User: The target is a bacterial haloacid dehalogenase-like hydrolase: MRIGIDFDNTIVCYDEVFCDVAKRWKLVDQNYQGNKHQLRDAIWASSEGDLAWQRLQGKVYGEFMPNAKLFTGCKDFLIFCHAHPEIQVYIVSHKSEYGHYDEKRINLRDAARQWLSDNGLLKLIPAENIFFETTREEKIARIHALHCTHFIDDLIEVLGSPLFPPTVQRFLFQPQVSNERYDGIKQYSNWIEIKNEFFPHHTT
The starting antibody Fv, numbered sequentially along each chain, is: VH: EVQLVESGGGLVQPGGSLRLSCAASGFTFSDAAISWVRQAPGKGLEWVASIDIGDDYTDYADSVKGRFTISADTSKNTAYLQMNSLRAEDTAVYYCARENLATALMGLWGQGTLVTVSS VL: DIQMTQSPSSLSASVGDRVTITCRASQDIDKFLAWYQQKPGKAPKLLIYSAKKLKSGVPSRFSGSGSGTDFTLTISSLQPEDFATYYCQQLQMAPTTFGQGTKVEIK

A model of the two together, with the target as the first chain:
Amino acid sequence: MRIGIDFDNTIVCYDEVFCDVAKRWKLVDQNYQGNKHQLRDAIWASSEGDLAWQRLQGKVYGEFMPNAKLFTGCKDFLIFCHAHPEIQVYIVSHKSEYGHYDEKRINLRDAARQWLSDNGLLKLIPAENIFFETTREEKIARIHALHCTHFIDDLIEVLGSPLFPPTVQRFLFQPQVSNERYDGIKQYSNWIEIKNEFFPHHTT
Amino acid sequence: EVQLVESGGGLVQPGGSLRLSCAASGFTFSDAAISWVRQAPGKGLEWVASIDIGDDYTDYADSVKGRFTISADTSKNTAYLQMNSLRAEDTAVYYCARENLATALMGLWGQGTLVTVSS
Amino acid sequence: DIQMTQSPSSLSASVGDRVTITCRASQDIDKFLAWYQQKPGKAPKLLIYSAKKLKSGVPSRFSGSGSGTDFTLTISSLQPEDFATYYCQQLQMAPTTFGQGTKVEIK
Repeated sequence: MRIGIDFDNTIVCYDEVFCDVAKRWKLVDQNYQGNKHQLRDAIWASSEGDLAWQRLQGKVYGEFMPNAKLFTGCKDFLIFCHAHPEIQVYIVSHKSEYGHYDEKRINLRDAARQWLSDNGLLKLIPAENIFFETTREEKIARIHALHCTHFIDDLIEVLGSPLFPPTVQRFLFQPQVSNERYDGIKQYSNWIEIKNEFFPHHTT
Repeated sequence: EVQLVESGGGLVQPGGSLRLSCAASGFTFSDAAISWVRQAPGKGLEWVASIDIGDDYTDYADSVKGRFTISADTSKNTAYLQMNSLRAEDTAVYYCARENLATALMGLWGQGTLVTVSS
Repeated sequence: DIQMTQSPSSLSASVGDRVTITCRASQDIDKFLAWYQQKPGKAPKLLIYSAKKLKSGVPSRFSGSGSGTDFTLTISSLQPEDFATYYCQQLQMAPTTFGQGTKVEIK
């Protein structure tokens, strides 16, 4: 069993960090309580908001990466996989090296690796199993080259790509409730459901 | 109402020093980012230095590193550019501009102050 | 650093003319380009950001286009107040860099 997992918005939850920086930059008021998706829409509605959003992403994924949190249940899933030597886990991510106009020029891949180390995940996923690719097409090619049997991602644009390997079971991670359904793709809102799907007789 | 006003330009000999001031009014100075941009006579625009006042982060163009220092005094709503070891190629009109914190766009500029470095 | 090259360096035009100025980046800057207008003895004024979005208060005769490495500023019908020097600026990667400028003069 060879499980590939996306990084951003699948393992890592950025909702609090996005809101915190947006408040600091006065893009929203100090009592704002939206998630990342709601925040993006609020910022996009403002003058110059598209540019603000692009730069905010670069800061969140770089300078403020240490403040990002694991999605609930994700570490327990990875601990379970690590305890079973027949299971191989890979991280395969589309991630640029530098954020949009980041004056501090924080390397986003280094920030991600440091975050994985700080959260104890490099003990569960060997560094040689972690891949950051420059393009979505290269990410999909990596998933194929690793012979993944399962792939978990928050983006339908990845899982629904015509290039996606047909032999890989596809799992869409959507923590926000949605009525949209996609043929051949299983949908889950939390890691507890994913663990129960992957390991139906090993729960708790 | 919302404005930036540069001062402190003048004639100085090579190797000399000069301090430019950028006085701000009509906005919250402590939340701002300020840049210095210079323009040599008959030439284009060159970014020189920036300060994010809120986190006290500074950055400099390679051409001025080690010679110029940008700073801010929030009690006076004023940014400064300390210029040391001046060279003839530093001769320019110096503008201060406010950067938008989220976008880095320079939407507000001062009128400029002329610095002439000549023997 | 990203080099920005403008073309032409100067041009002569009459009131009512359509004027086109180009800017080329030494590497991909996506849409992160701004255009500035500078009149003699005055500071630059922001006209366009994100390659094609007009700053508030800028007349609709100004438009921007392009992405990646090649960008264009267009003035659809030149007015007397439009005789100035125009600069592009990249905001994709620090340090920010400017084009060398394009001077638009009365014919």
How does it sit?

Model: All structures and outcomes here are computed, not measured. Heavy-chain CDR-H3 lies across target Trp25, Leu27, Leu51 and Ala52, while light-chain CDR-L3 gathers around the target loop carrying Tyr101. Salt bridges reach target Lys26, Glu48, Asp50 and Lys104.

User: Light-chain Leu91 packs against target Tyr101. How does L91V affect the bound state?

Model: It is predicted to be greatly destabilised, with no reliable pose. Valine may be too short to fill this space.

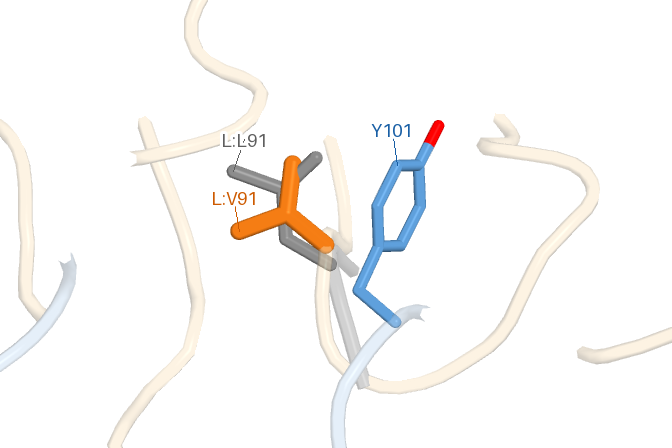
Light-chain L91V beside target Tyr101, with the old side chain gray, the new orange and the target blue. Each close-up shows one of several predicted models, with close polar atoms joined by dashes; some don't hold up in repeat predictions, and the text doesn't count them.

User: Next is light-chain L91I+Q92W. Gln92 hydrogen-bonds to target His100 and, backbone to backbone, Tyr101. True or false: this variant binds less tightly than the parent sequence.

Model: False; predicted binding is roughly equal, so the parent sequence stays. Ile91 meets target Leu51, and Trp92 rests on His100, keeping the backbone bond. Heavy-chain Tyr57 loses its bond to target Glu103. New packing may offset lost hydrogen bonds.

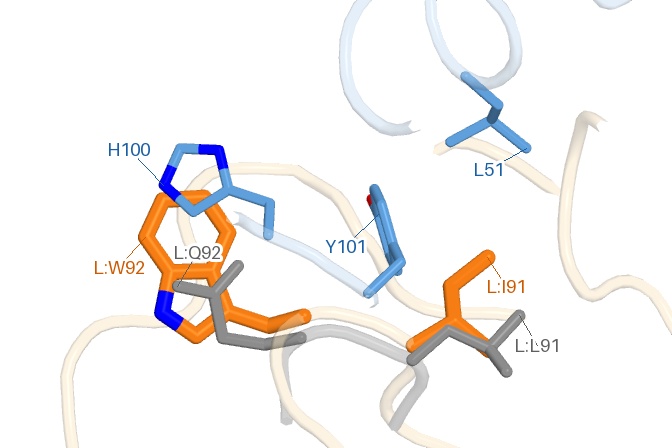
Light-chain L91I+Q92W with target Leu51, His100 and Tyr101.

User: Light-chain Thr96 also touches target Tyr101. Does T96L weaken or strengthen binding?

Model: It weakens predicted binding sharply, leaving no dependable pose. Leucine may crowd the tyrosine.

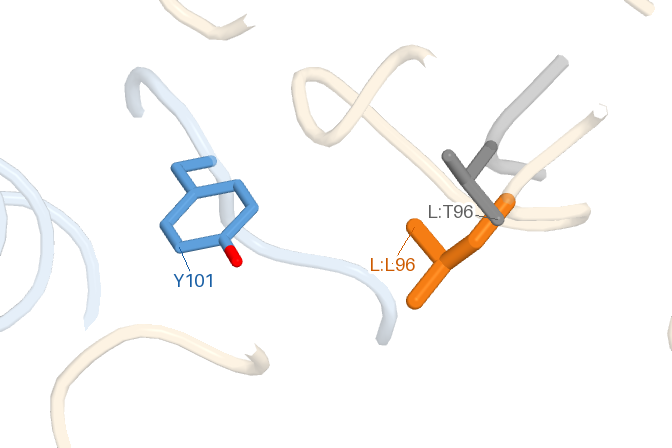
Light-chain T96L beside target Tyr101.

User: Predict the effect of light-chain T96F, at that same contact, on complex formation.

Model: It is predicted to be strongly disfavoured, again without a trustworthy pose. Both replacements add bulk and remove a hydroxyl, and either could matter.

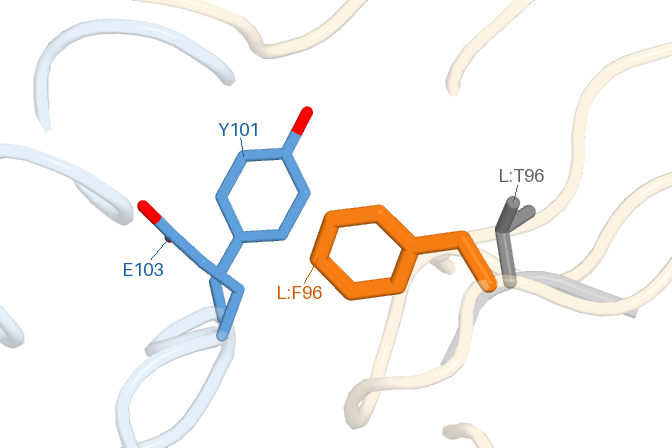
Light-chain T96F with target Tyr101 and Glu103.

User: Light-chain Phe32 lies against target Leu51, Gln54 and His100, while light-chain Met93 grazes Tyr101 and Arg105. Which way does F32Q+M93T move binding?

Model: Steeply downward in the prediction, and no convincing pose emerges. Losing the ring's broad packing is a plausible cause, but this round cannot separate the edits.

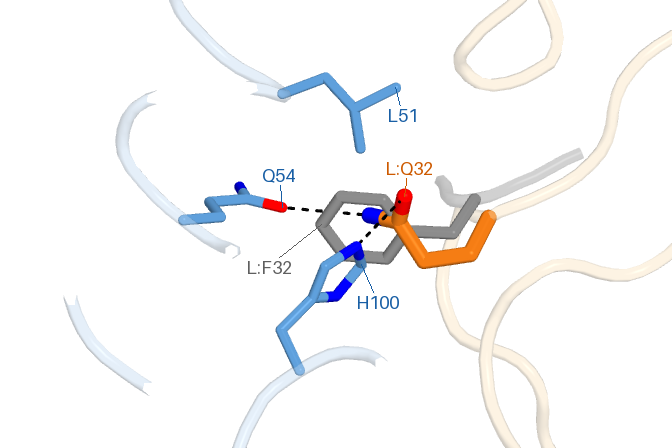
Light-chain F32Q with target Leu51, Gln54 and His100.

User: Heavy-chain Thr103 sits on target Leu51 and Ala52. What does T103R do to the bound state?

Model: It is predicted to be destabilised, with the pose uncertain. Arginine is probably too long for this spot against the helix.

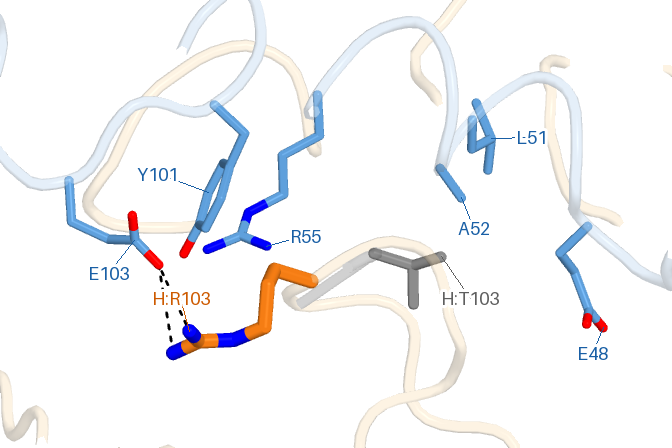
Heavy-chain T103R with target Glu48, Leu51, Ala52 and Arg55.

User: Light-chain Ala94 contacts target Tyr101 and Glu103. True or false: A94Y loosens binding.

Model: False; modelled binding is about level, and the edit is not kept. Tyr94 retains both contacts and makes a backbone hydrogen bond to target Arg105, while heavy-chain Ala102 gains one to target Arg55. These additions bring no evident advantage.

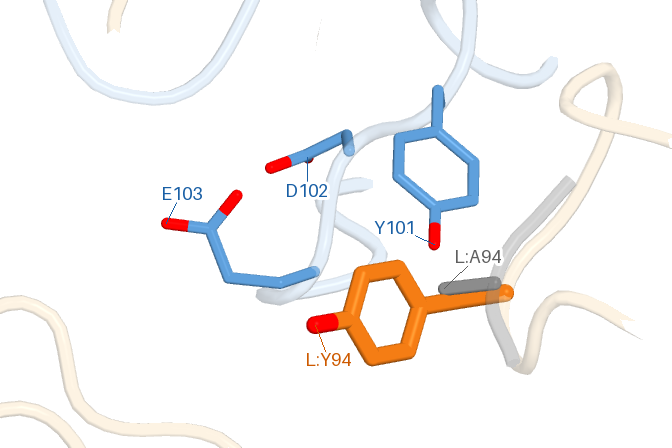
Light-chain A94Y with target Tyr101, Asp102 and Glu103.

User: Heavy-chain Tyr57 packs against target Glu103 and Lys104, hydrogen-bonding to the Glu103 backbone. Heavy-chain Leu101 touches target Trp25, and its backbone bonds to Arg55. Does Y57W+L101I weaken or strengthen binding?

Model: It strengthens predicted binding and becomes the parent sequence. Trp57 keeps the packing without the hydrogen bond, and Ile101 keeps both contacts. A broader ring or a stiffer, branched side chain might fit better, but neither edit is tested alone.

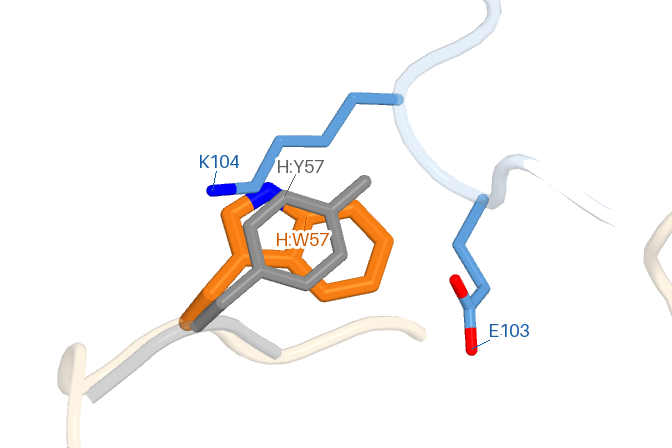
Heavy-chain Y57W with target Glu103 and Lys104.

User: Heavy-chain Ala104 now nestles against target Arg55 and Tyr101. What does A104P mean for complex formation?

Model: It is predicted to be heavily disfavoured, with no credible pose. Proline restricts the backbone and removes its amide hydrogen, possibly distorting CDR-H3.

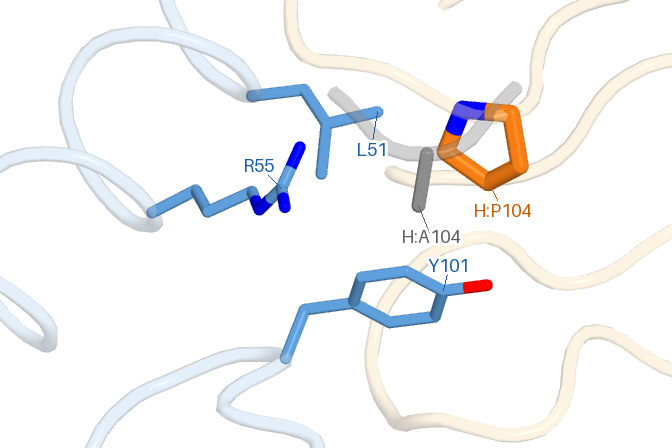
Heavy-chain A104P with target Leu51, Arg55 and Tyr101.

User: Heavy-chain Thr103 still rests on target Leu51 and Ala52. Which direction does binding take with T103Y?

Model: Far downward, as computed, and the pose is unresolved. Tyrosine, like arginine, probably needs more room than exists.

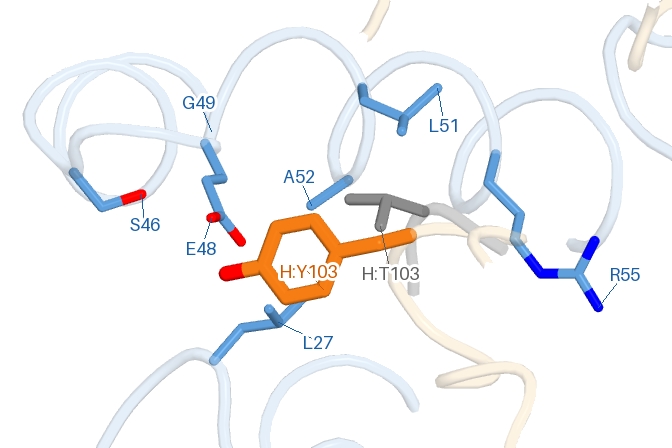
Heavy-chain T103Y with target Leu27, Glu48, Leu51 and Ala52.

User: Heavy-chain Glu99 lies near target Glu103. How does E99I affect the bound state?

Model: It is predicted to be stabilised, and the edit joins the parent sequence. Ile99 makes no consistent target contact, so the gain likely comes from removing repulsion between negative charges.

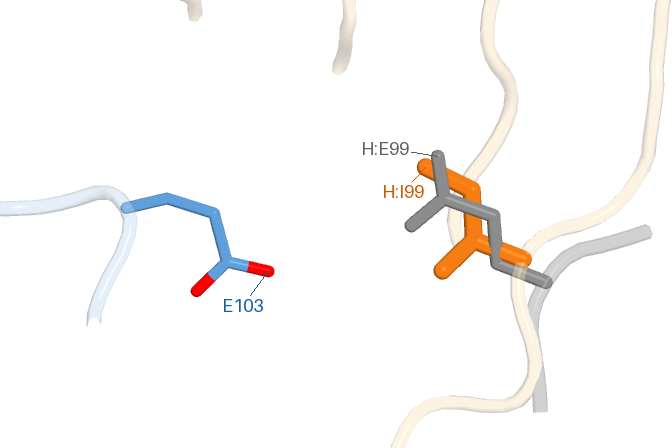
Heavy-chain E99I with target Glu103.

User: Heavy-chain Asp55 forms a salt bridge with target Lys104 near Glu63, and heavy-chain Ala102 packs against target Trp25 and Leu27. True or false: D55E+A102W binds less tightly than the parent sequence.

Model: True, much less tightly in the prediction, with no reliable pose. Tryptophan may overfill alanine's niche, though the longer acid could also contribute.

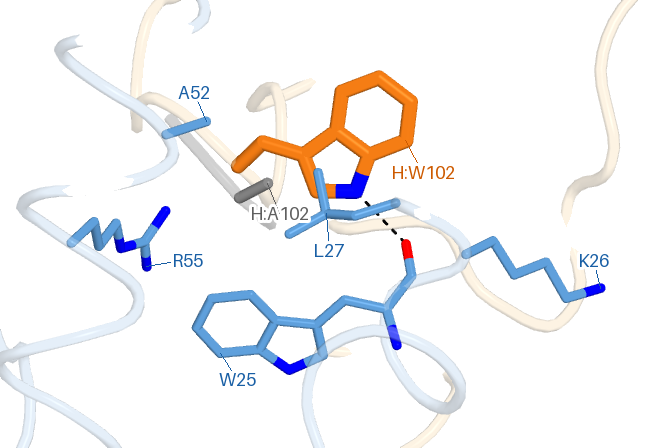
Heavy-chain A102W with target Trp25, Leu27 and Ala52.

User: Does heavy-chain T103M, replacing the threonine on target Leu51 and Ala52, weaken or strengthen binding?

Model: It greatly weakens modelled binding. Met103 touches target Glu48 and Leu51, losing Ala52. Light-chain Tyr49 loses a hydrogen bond to the target Ser47 backbone, light-chain Lys55 its bridge to target Glu48, and light-chain Ala94 its packing on target Tyr101. Even a flexible, uncharged extension seems to displace the interface.

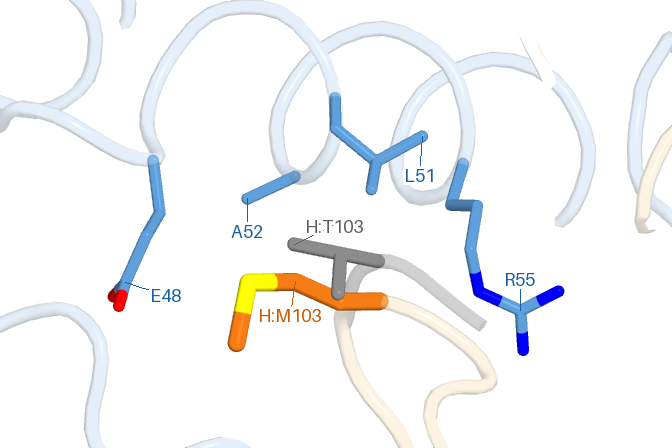
Heavy-chain T103M with target Glu48, Leu51, Ala52 and Arg55.

User: Light-chain Met93 only brushes target Tyr101. Predict how M93Y affects complex formation.

Model: It is predicted to be essentially unaffected, so methionine stays. Tyr93 makes the same glancing contact, suggesting a peripheral position.

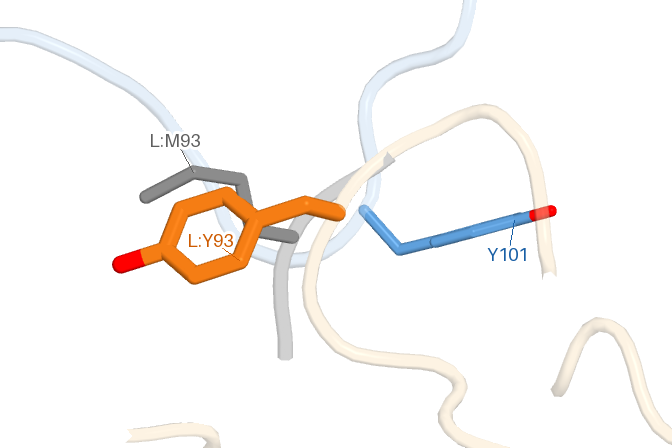
Light-chain M93Y beside target Tyr101.

User: Light-chain Lys55 forms a salt bridge with target Glu48. Which way does K55N shift binding?

Model: There is no clear predicted shift, and lysine stays. Asn55 has no lasting target contact. Perhaps water competes with the bridge, limiting its value.

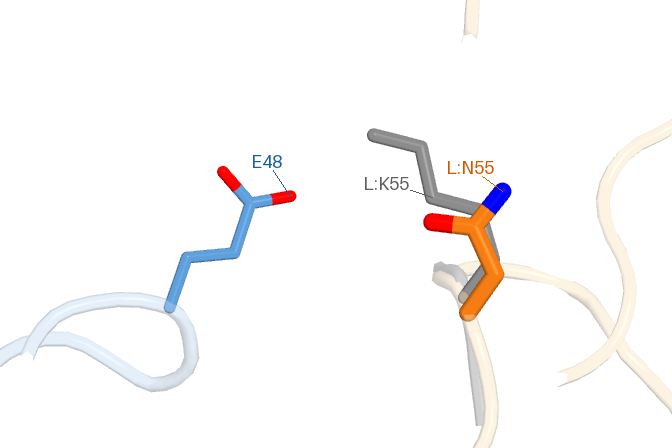
Light-chain K55N with target Glu48.

User: Heavy-chain Ala33 has no consistent target contact. What does A33L do to the bound state?

Model: It is predicted to be stabilised, and the edit is kept. Leu33 only skims target Arg55 and Glu103. Heavy-chain Asp52 now packs and forms a salt bridge with target Lys104, although near the like-charged Glu63, while heavy-chain Asp31 loses its bridge to target Lys26. The benefit may be indirect, through repositioned loops.

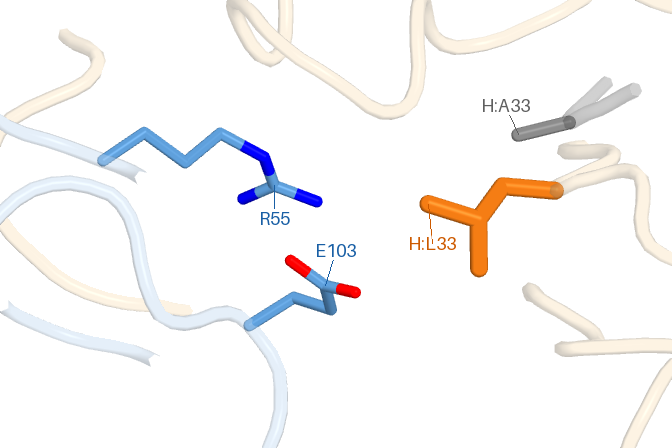
Heavy-chain A33L with target Arg55 and Glu103.

User: Which design is best overall?

Model: The one carrying heavy-chain A33L+Y57W+E99I+L101I, with the light chain unchanged. It is predicted to bind far better than the start, with a confidently modelled interface.

Its sequence is: VH: EVQLVESGGGLVQPGGSLRLSCAASGFTFSDALISWVRQAPGKGLEWVASIDIGDDWTDYADSVKGRFTISADTSKNTAYLQMNSLRAEDTAVYYCARINIATALMGLWGQGTLVTVSS VL: DIQMTQSPSSLSASVGDRVTITCRASQDIDKFLAWYQQKPGKAPKLLIYSAKKLKSGVPSRFSGSGSGTDFTLTISSLQPEDFATYYCQQLQMAPTTFGQGTKVEIK

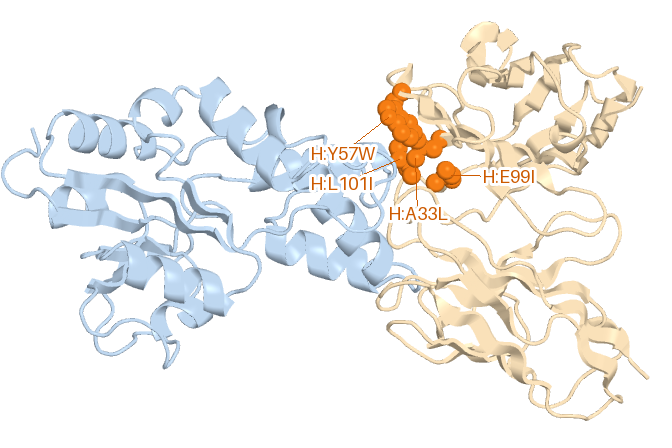
The final complex, with the target pale blue, the binder pale orange and changed side chains as orange spheres.

User: What does this target want from a binder?

Model: The predictions favour a compact CDR-H3 against target Trp25, Leu27, Leu51, Ala52 and Arg55: heavy-chain Ile101, Ala102, Thr103 and Ala104. Avoid longer side chains at 103, proline at 104 and, less certainly, bulk at 102.

On the light chain, they favour a leucine-sized residue at 91 near target Tyr101, small Thr96, and probably the Phe32 ring over target Leu51 and His100. Light-chain positions 55, 93 and 94 tolerate the replacements tried.

Around target Glu103 and Lys104, they favour heavy-chain Leu33, an aromatic at 57 and an uncharged residue at 99. Heavy-chain Asp52 and Asp55 pair with target Lys104, but an acid facing target Glu103 is best avoided.